The surface this binder covers is a stretch of β-strands and adjoining loops on a bacterial SoxZ domain-containing sulphur oxidation protein. It offers backbone groups for hydrogen bonding, hydrophobic side chains and a scattering of charges.

The target's sequence is: MARVLINLPKAKRGEIVEIRTLIQHPMETGYRPKGDGTSFPRDIIRNFVCKLNDIEVFRADLFPAIAANPFIAFTIKAEEGGTMTFSWIDDRGTSQTETADFIVE

The starting design is a minibinder of 63 residues: MRYETTTTVEFRNKKTGEIARLEATNYEPNADAAALAKVRFDPLLANPDYELVATTTRIRRID

Predicted complex (target, then binder):
């Protein structure tokens, strides 16, 4: 499983807050040479989804130009709190889901 | 009533000429929230073989 850091700030109702994630992942483009005439195989996170109480609030489809250990930040307007899930899958078919509590006052 | 803000970022691979697209969508409860929705990737470009071509943002009501 990849190491993941999630910053999910507490919010007041009506506030726009920025959710920040950092996912440890090589994000190999498939173009980086090994030095023996071959290249490291492509291996990127392809899809990232955030849901609040099982309702999708953000998604991203990624591509090879994104740096290793991608940092993804996105906003949400806080209306109600609940359980957030952050899910992604990479080229190897490896998927991971992380859960955090979103607190709205 | 829900709204989407879709941000599309296009890049060109300088070695191959291939266009790559990053697409991200925020879902918001109303048009004002959708207008304020943002996404960022830091660093967005760590691969020097790519150059930024365009960024577009589209807001759409989805019901």
């Amino acid at each position: 499983m990849a190491r993941v850091l999630i910053n999910l700030p507490k919010a007041k109702r009506g506030e726009i807050v920025e959710i920040r994630t950092l996912i440890q992942h090589p994000m190999e483009t498939g173009y980086r040479p090994k030095g023996d005439g071959t290249s490291f195989p492509r291996d990127i996170i392809r899809n990232f989804v955030c849901k609040l109480n099982d309702i999708e609030v953000f998604r991203a489809d990624l591509f090879p130009a994104i740096a290793a250990n991608p940092f993804i930040a996105f906003t949400i307007k806080a209306e109600e709190g609940g359980t957030m899930t952050f899910s992604w899958i990479d080229d190897r078919g490896t998927s991971q889901t992380e859960t955090a509590d979103f607190i709205v006052e | 009533m829900r709204y989407e803000t879709t941000t599309t970022v296009e890049f060109r691979n300088k070695k191959t000429g291939e266009i790559a697209r990053l697409e991200a969508t925020n879902y918001e409860p109303n048009a004002d929230a959708a207008a304020l929705a943002k996404v960022r990737f830091d660093p967005l470009l760590a691969n020097p073989d790519y150059e930024l071509v365009a960024t577009t943002t589209r807001i759409r009501r989805i019901d």

Every complex here is a computed model, and every binding outcome is a prediction drawn from it, not a measurement.

The binder's second strand pairs with the target's backbone from Val57 to Asp61, and its third pairs with the stretch from Phe71 to Thr75. Each candidate makes one or more replacements in the parent, the best binder so far.

In which direction does tryptophan in place of Ala33 push predicted binding? Steeply downward. Both side chains rest against target Lys77 from the binder's helix, but binder Asp42 now loses its backbone hydrogen bond to target Phe71. The bulky ring may shift the binder enough to loosen that pairing.

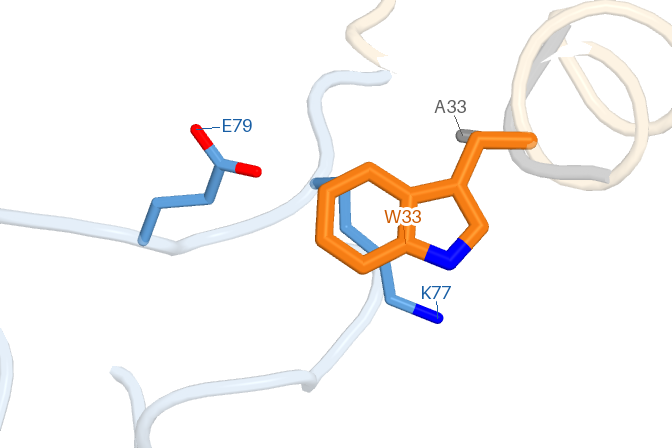
Tryptophan (orange) in place of Ala33 (gray), with target Lys77 and Glu79 in blue. The close-ups each come from a single predicted structure, whose polar contacts are dashed; the text follows the consensus of the predictions, so the two can differ.

Is isoleucine in place of Tyr27, with arginine in place of Glu28, positive, negative or null for affinity? Strongly negative, the models predict. In the parent's second strand, Tyr27 hydrogen-bonds to target Glu56 and Arg59 and lies against Glu56 and Val57, while Glu28 bonds to the backbone of target Lys77. The candidate has no reliable placement on the target. Isoleucine cannot supply tyrosine's side-chain hydrogen bonds, but either replacement could be responsible.

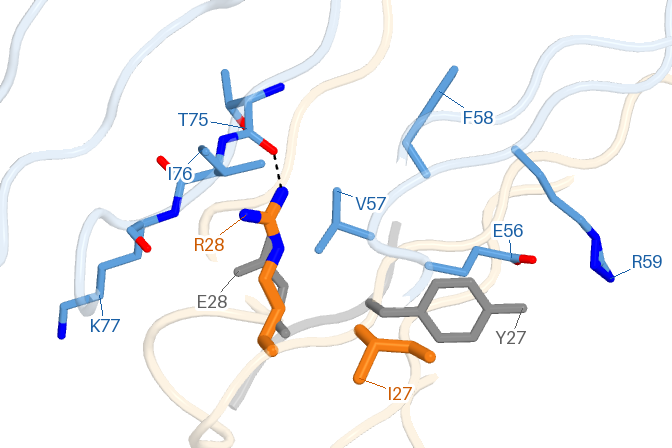
Isoleucine in place of Tyr27 and arginine in place of Glu28, with target Glu56 to Arg59 and Thr75 to Lys77.

So if I introduce alanine in place of Glu23 and valine in place of Tyr50, does binding go down? Yes, it is predicted to drop. Alanine keeps the second strand's backbone bond to target Asp61 and removes a negative charge beside it, and binder Glu18 gains a hydrogen bond to target Tyr31. On the fourth strand, however, valine hardly reaches target Ala65, where tyrosine packs. That loss may outweigh the gains, though neither replacement is tested alone.

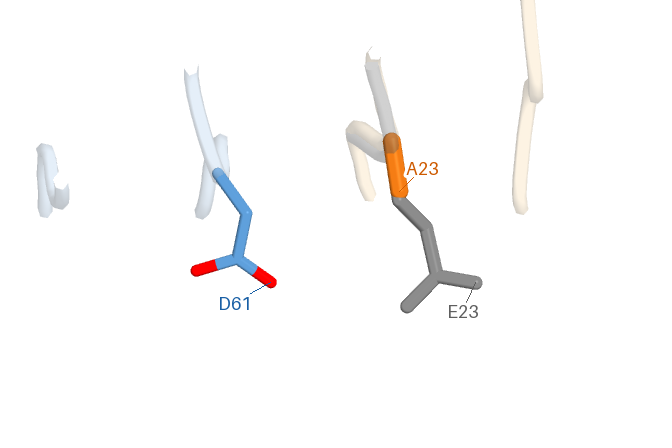
Alanine in place of Glu23, with target Asp61.

Does the binder hold the target better with lysine in place of Leu22? No, predicted binding is far worse. From the second strand, leucine nestles among target Leu62, Phe63 and Ile66. The lysine candidate cannot be placed with confidence, plausibly because burying a charge in this oily patch is costly.

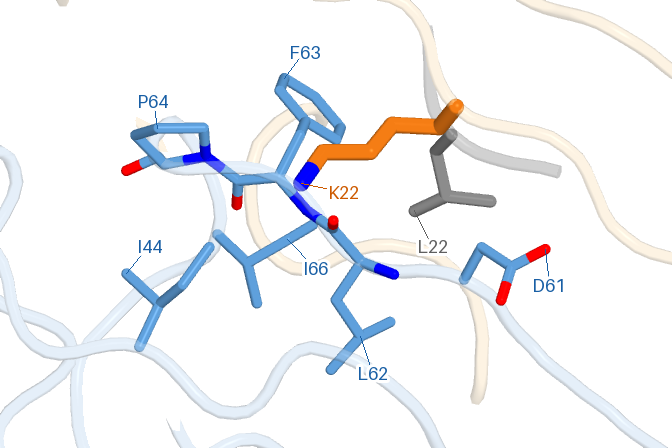
Lysine in place of Leu22, overlaid on the parent's pose, with target residues including Leu62, Phe63 and Ile66.

Is binding increased, decreased or unchanged by proline in place of Phe41? Greatly decreased, by prediction. Phenylalanine reaches from the third strand to target Ala60, Leu62 and Ile72, and with proline no dependable complex emerges. Proline both removes the aromatic ring and constrains the backbone, so packing and strand shape may suffer together.

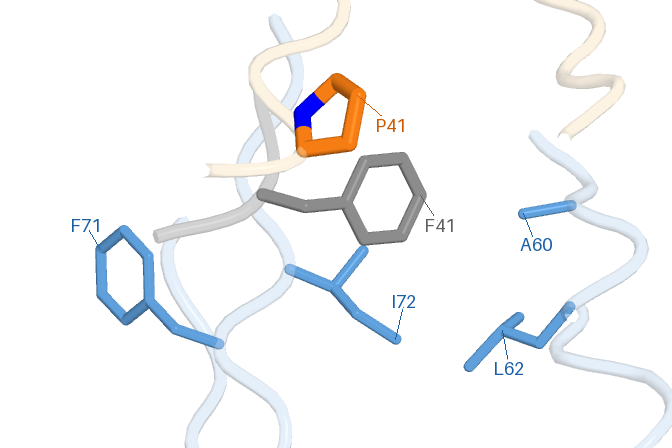
Proline in place of Phe41, with target Ala60, Leu62, Phe71 and Ile72.

Which way does alanine in place of Leu36 push modelled binding? Nowhere much; it stays about level. Leucine on the binder's helix leans on target Ile16, whereas alanine only grazes Ile16 and Thr75. Binder Glu28 also loses its bond to the backbone of target Lys77. These contacts appear dispensable, but with no gain the starting design remains the parent.

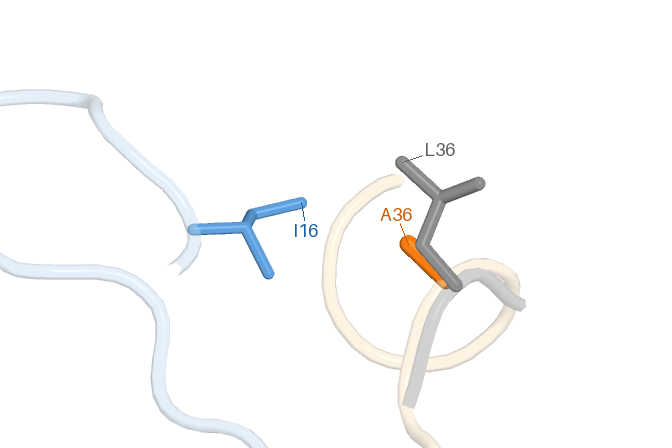
Alanine in place of Leu36, with target Ile16.

How does phenylalanine in place of Glu23, with isoleucine in place of Val39, rate for affinity: positive, negative or null? Strongly negative is the prediction. Position 23 keeps its backbone bond to target Asp61, and position 39, on the third strand, still meets target Phe58. Binder Asp42 loses its backbone bond to target Phe71. Added bulk may strain the fit, but the contacts neither fully explain so large a fall nor single out a replacement.

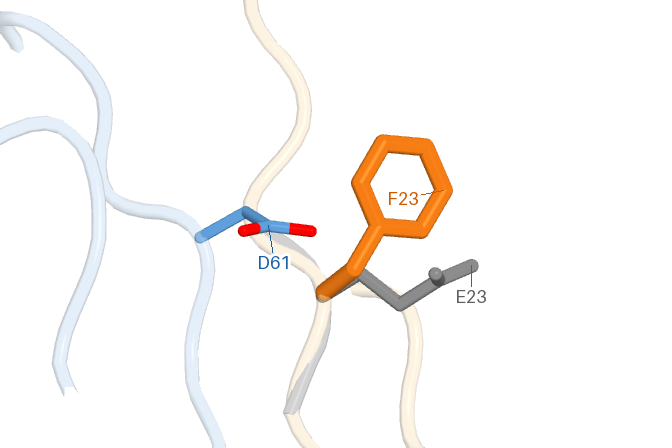
Phenylalanine in place of Glu23, with target Asp61.

If I put arginine in place of Thr25 and alanine in place of Asn26, does binding go down? Yes, computed binding drops sharply, and the pose becomes uncertain. In the parent's second strand, Thr25 pairs with and rests against target Arg59, while Asn26 touches target Phe58 and hydrogen-bonds to the backbone of Thr75. Repulsion between arginines, loss of the asparagine's bond, or both could be the cause.

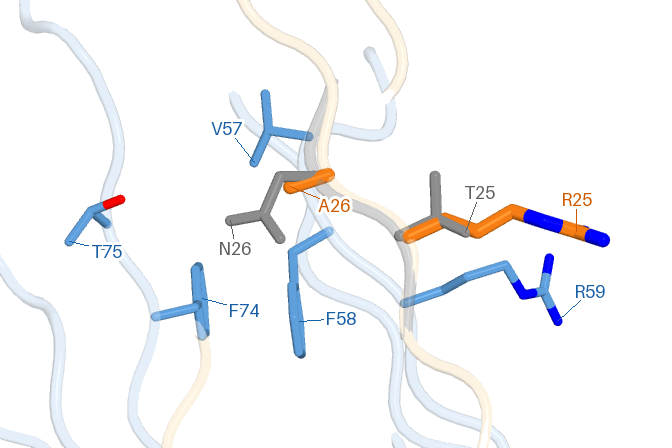
Arginine in place of Thr25 and alanine in place of Asn26, with target residues including Phe58, Arg59 and Thr75.

Does the binder bind better with leucine in place of Asn26? No, it is expected to bind far worse, and no trustworthy pose is found. Leucine is close to asparagine in size and might suit target Phe58, but its side chain cannot bond to the backbone of target Thr75. This suggests that the site needs a polar group.

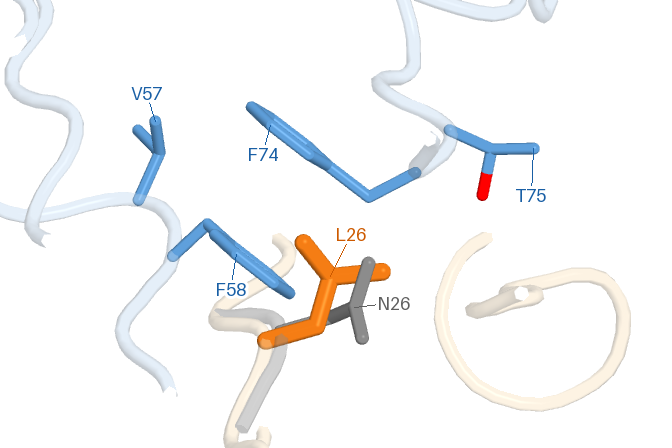
Leucine in place of Asn26, with target Val57, Phe58, Phe74 and Thr75.

Does threonine in place of Asn26 leave binding increased, decreased or unchanged? Much decreased in the prediction, with the binder's position unresolved. Threonine can form hydrogen bonds, but it is shorter and branches near the backbone. It probably cannot meet target Thr75 and Phe58 as asparagine does, so polarity alone seems insufficient.

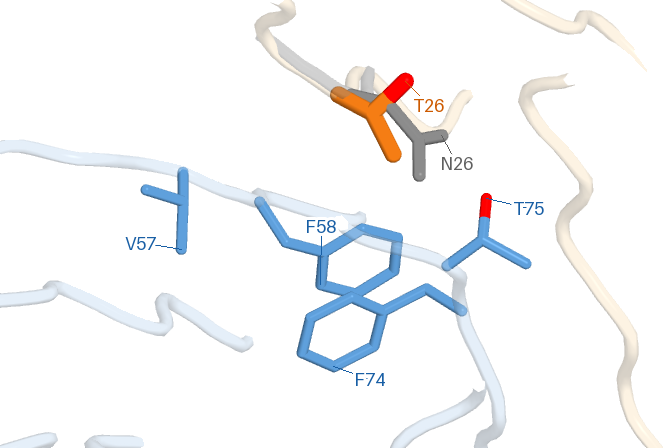
Threonine in place of Asn26, with target Val57, Phe58, Phe74 and Thr75.

In which direction does tyrosine in place of Asn26 move predicted binding? Far downward, without a credible complex. A ring might in principle stack on target Phe58, but tyrosine is probably too long to fit while bonding to target Thr75. Together, these replacements point to a need for asparagine's particular reach and amide group.

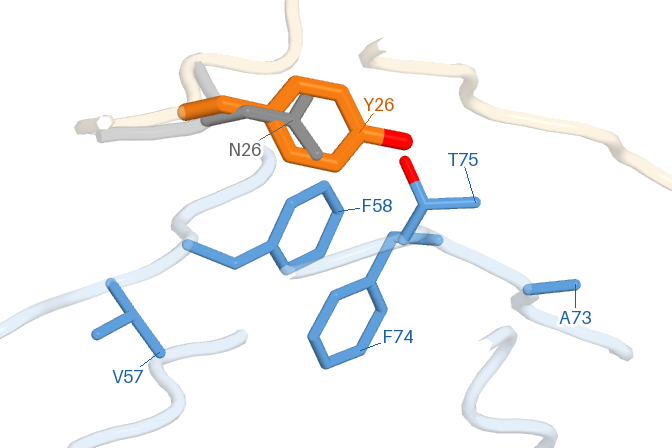
Tyrosine in place of Asn26, with target Val57, Phe58 and Ala73 to Thr75.

Would you rate tyrosine in place of Asn30 as positive, negative or null for affinity? Heavily negative, as modelled. In the parent, this loop asparagine only brushes target Lys77 and Glu79. The candidate yields no reliable pose, and such light contacts do not explain the fall. The ring may crowd the site or disturb the loop.

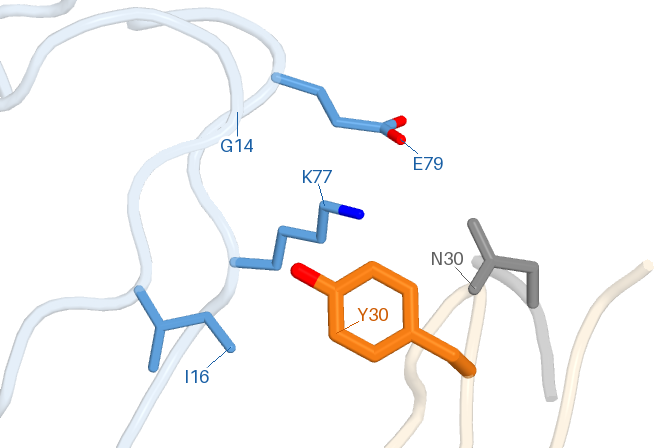
Tyrosine in place of Asn30, overlaid on the parent's pose, with target Gly14, Ile16, Lys77 and Glu79.

So if I introduce alanine in place of Asn26 and asparagine in place of Glu28, does binding fall? Yes, it is predicted to fall a long way, leaving the placement in doubt. The original side chains bond to the target's backbone at Thr75 and Lys77, respectively. The earlier single replacements make the loss of Asn26 the likelier cause, although this pair cannot establish that.

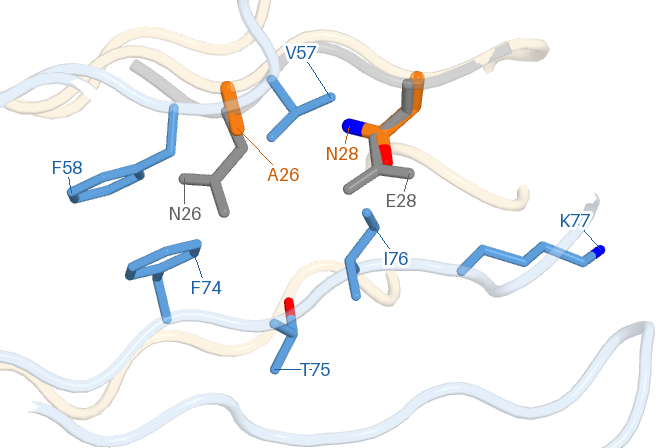
Alanine in place of Asn26 and asparagine in place of Glu28, overlaid on the parent's pose, with target residues including Phe58, Thr75 and Lys77.

Is the target bound better with proline in place of Thr25? No, far worse by computation, and no convincing arrangement appears. Threonine's backbone hydrogen-bonds to that of target Arg59, in the middle of the paired strand. Proline lacks a backbone amide hydrogen and tends to break strands, so it probably disrupts this pairing.

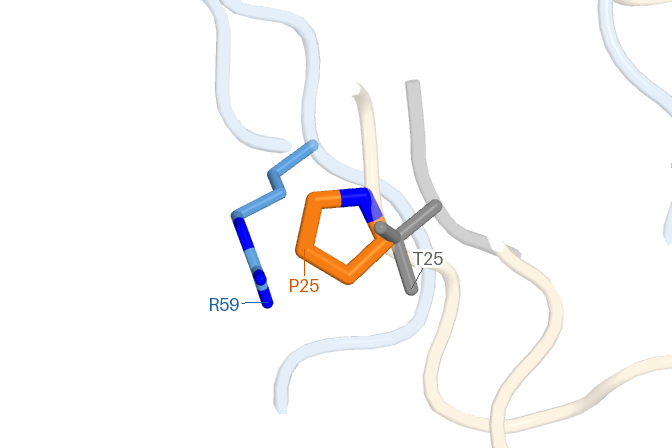
Proline in place of Thr25, overlaid on the parent's pose, with target Arg59.

Is binding increased, decreased or unchanged with asparagine in place of Glu28 and aspartate in place of Asn30? Increased, the models predict. Asp30 forms a salt bridge with target Lys77, which the old asparagine only skims, and binder Pro29 now packs against that lysine too. Asn28 makes no steady target contact, giving up the bond to Lys77's backbone, and binder Leu36 no longer packs against target Ile16. The new charge pair is a plausible source of the gain, though neither replacement is isolated. Both carry forward in the new parent.

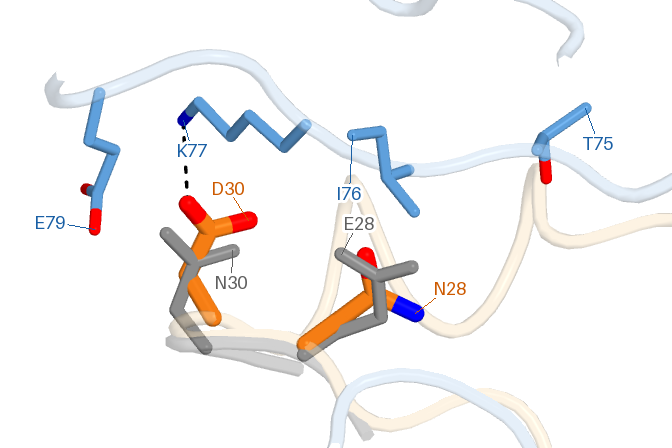
Asparagine in place of Glu28 and aspartate in place of Asn30, with target Thr75, Ile76, Lys77 and Glu79.

Which way does serine in place of Phe11 push predicted binding? Upward. Phenylalanine on the first strand lies against target Phe63, while serine scarcely reaches Phe63 or Ala65. Yet other packing appears: binder Val9 with target Phe63, binder Leu22 with target Leu62, and binder Thr16 with target Tyr31. Removing the large ring may let the surrounding surfaces settle closer. This candidate becomes the parent, with Ser11 joining Asn28 and Asp30.

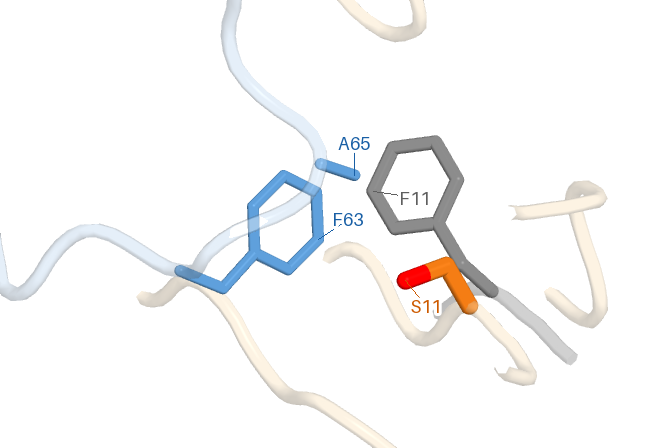
Serine in place of Phe11, with target Phe63 and Ala65.

Is isoleucine in place of Leu22 positive, negative or null for affinity? Negative, according to the prediction. Leucine contacts target Leu62, Phe63 and Ile66, but isoleucine keeps only Ile66, and binder Val9 and Leu45 both lose their packing against target Phe63. The two side chains are alike in size and oiliness, so the position of the branch seems to matter. The parent keeps its leucine.

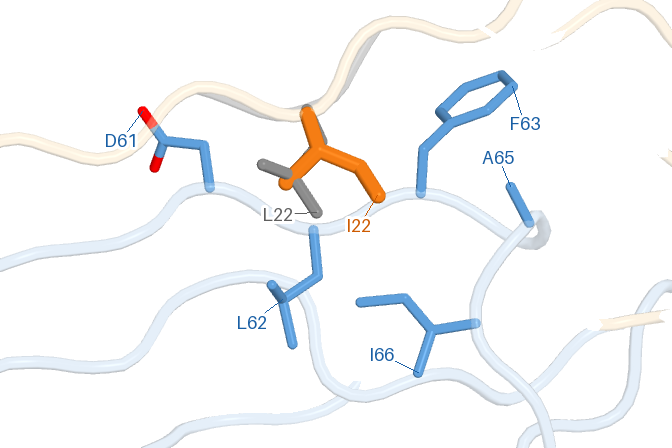
Isoleucine in place of Leu22, with target residues including Leu62, Phe63 and Ile66.

The best design overall therefore has serine in place of Phe11, asparagine in place of Glu28 and aspartate in place of Asn30. It is predicted to bind far better than the starting design, and its interface is modelled with confidence.

Its sequence is: MRYETTTTVESRNKKTGEIARLEATNYNPDADAAALAKVRFDPLLANPDYELVATTTRIRRID

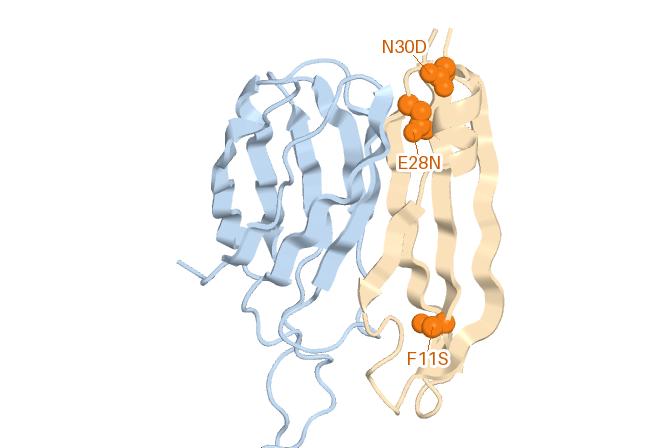
The whole final complex, with the target pale blue, the binder pale orange and the side chains that differ from the start as orange spheres.

What does this target want from a binder? The predictions favor intact strand pairing, with binder positions 23, 25 and 27 along target Asp61, Arg59 and Val57, and positions 38 and 40 along target Thr75 and Ala73. They favor asparagine at 26 over every alternative tried, apparently because it both touches target Phe58 and bonds to the backbone of Thr75. The best design also retains Tyr27 bonded to target Glu56 and Arg40 in a salt bridge with target Glu18, though neither is tested alone.

Around target Leu62, Phe63 and Ile66, the models favor closely fitted hydrophobic side chains: leucine at 22 and phenylalanine at 41, with a small residue at 11 that seems to leave room for Val9. Near target Lys77, they favor aspartate at 30 accompanied by asparagine at 28, while the leucine at 36 appears optional. They disfavor proline at 25 or 41, a positive charge or a branch close to the backbone at 22, and large aromatic rings at 30 or 33.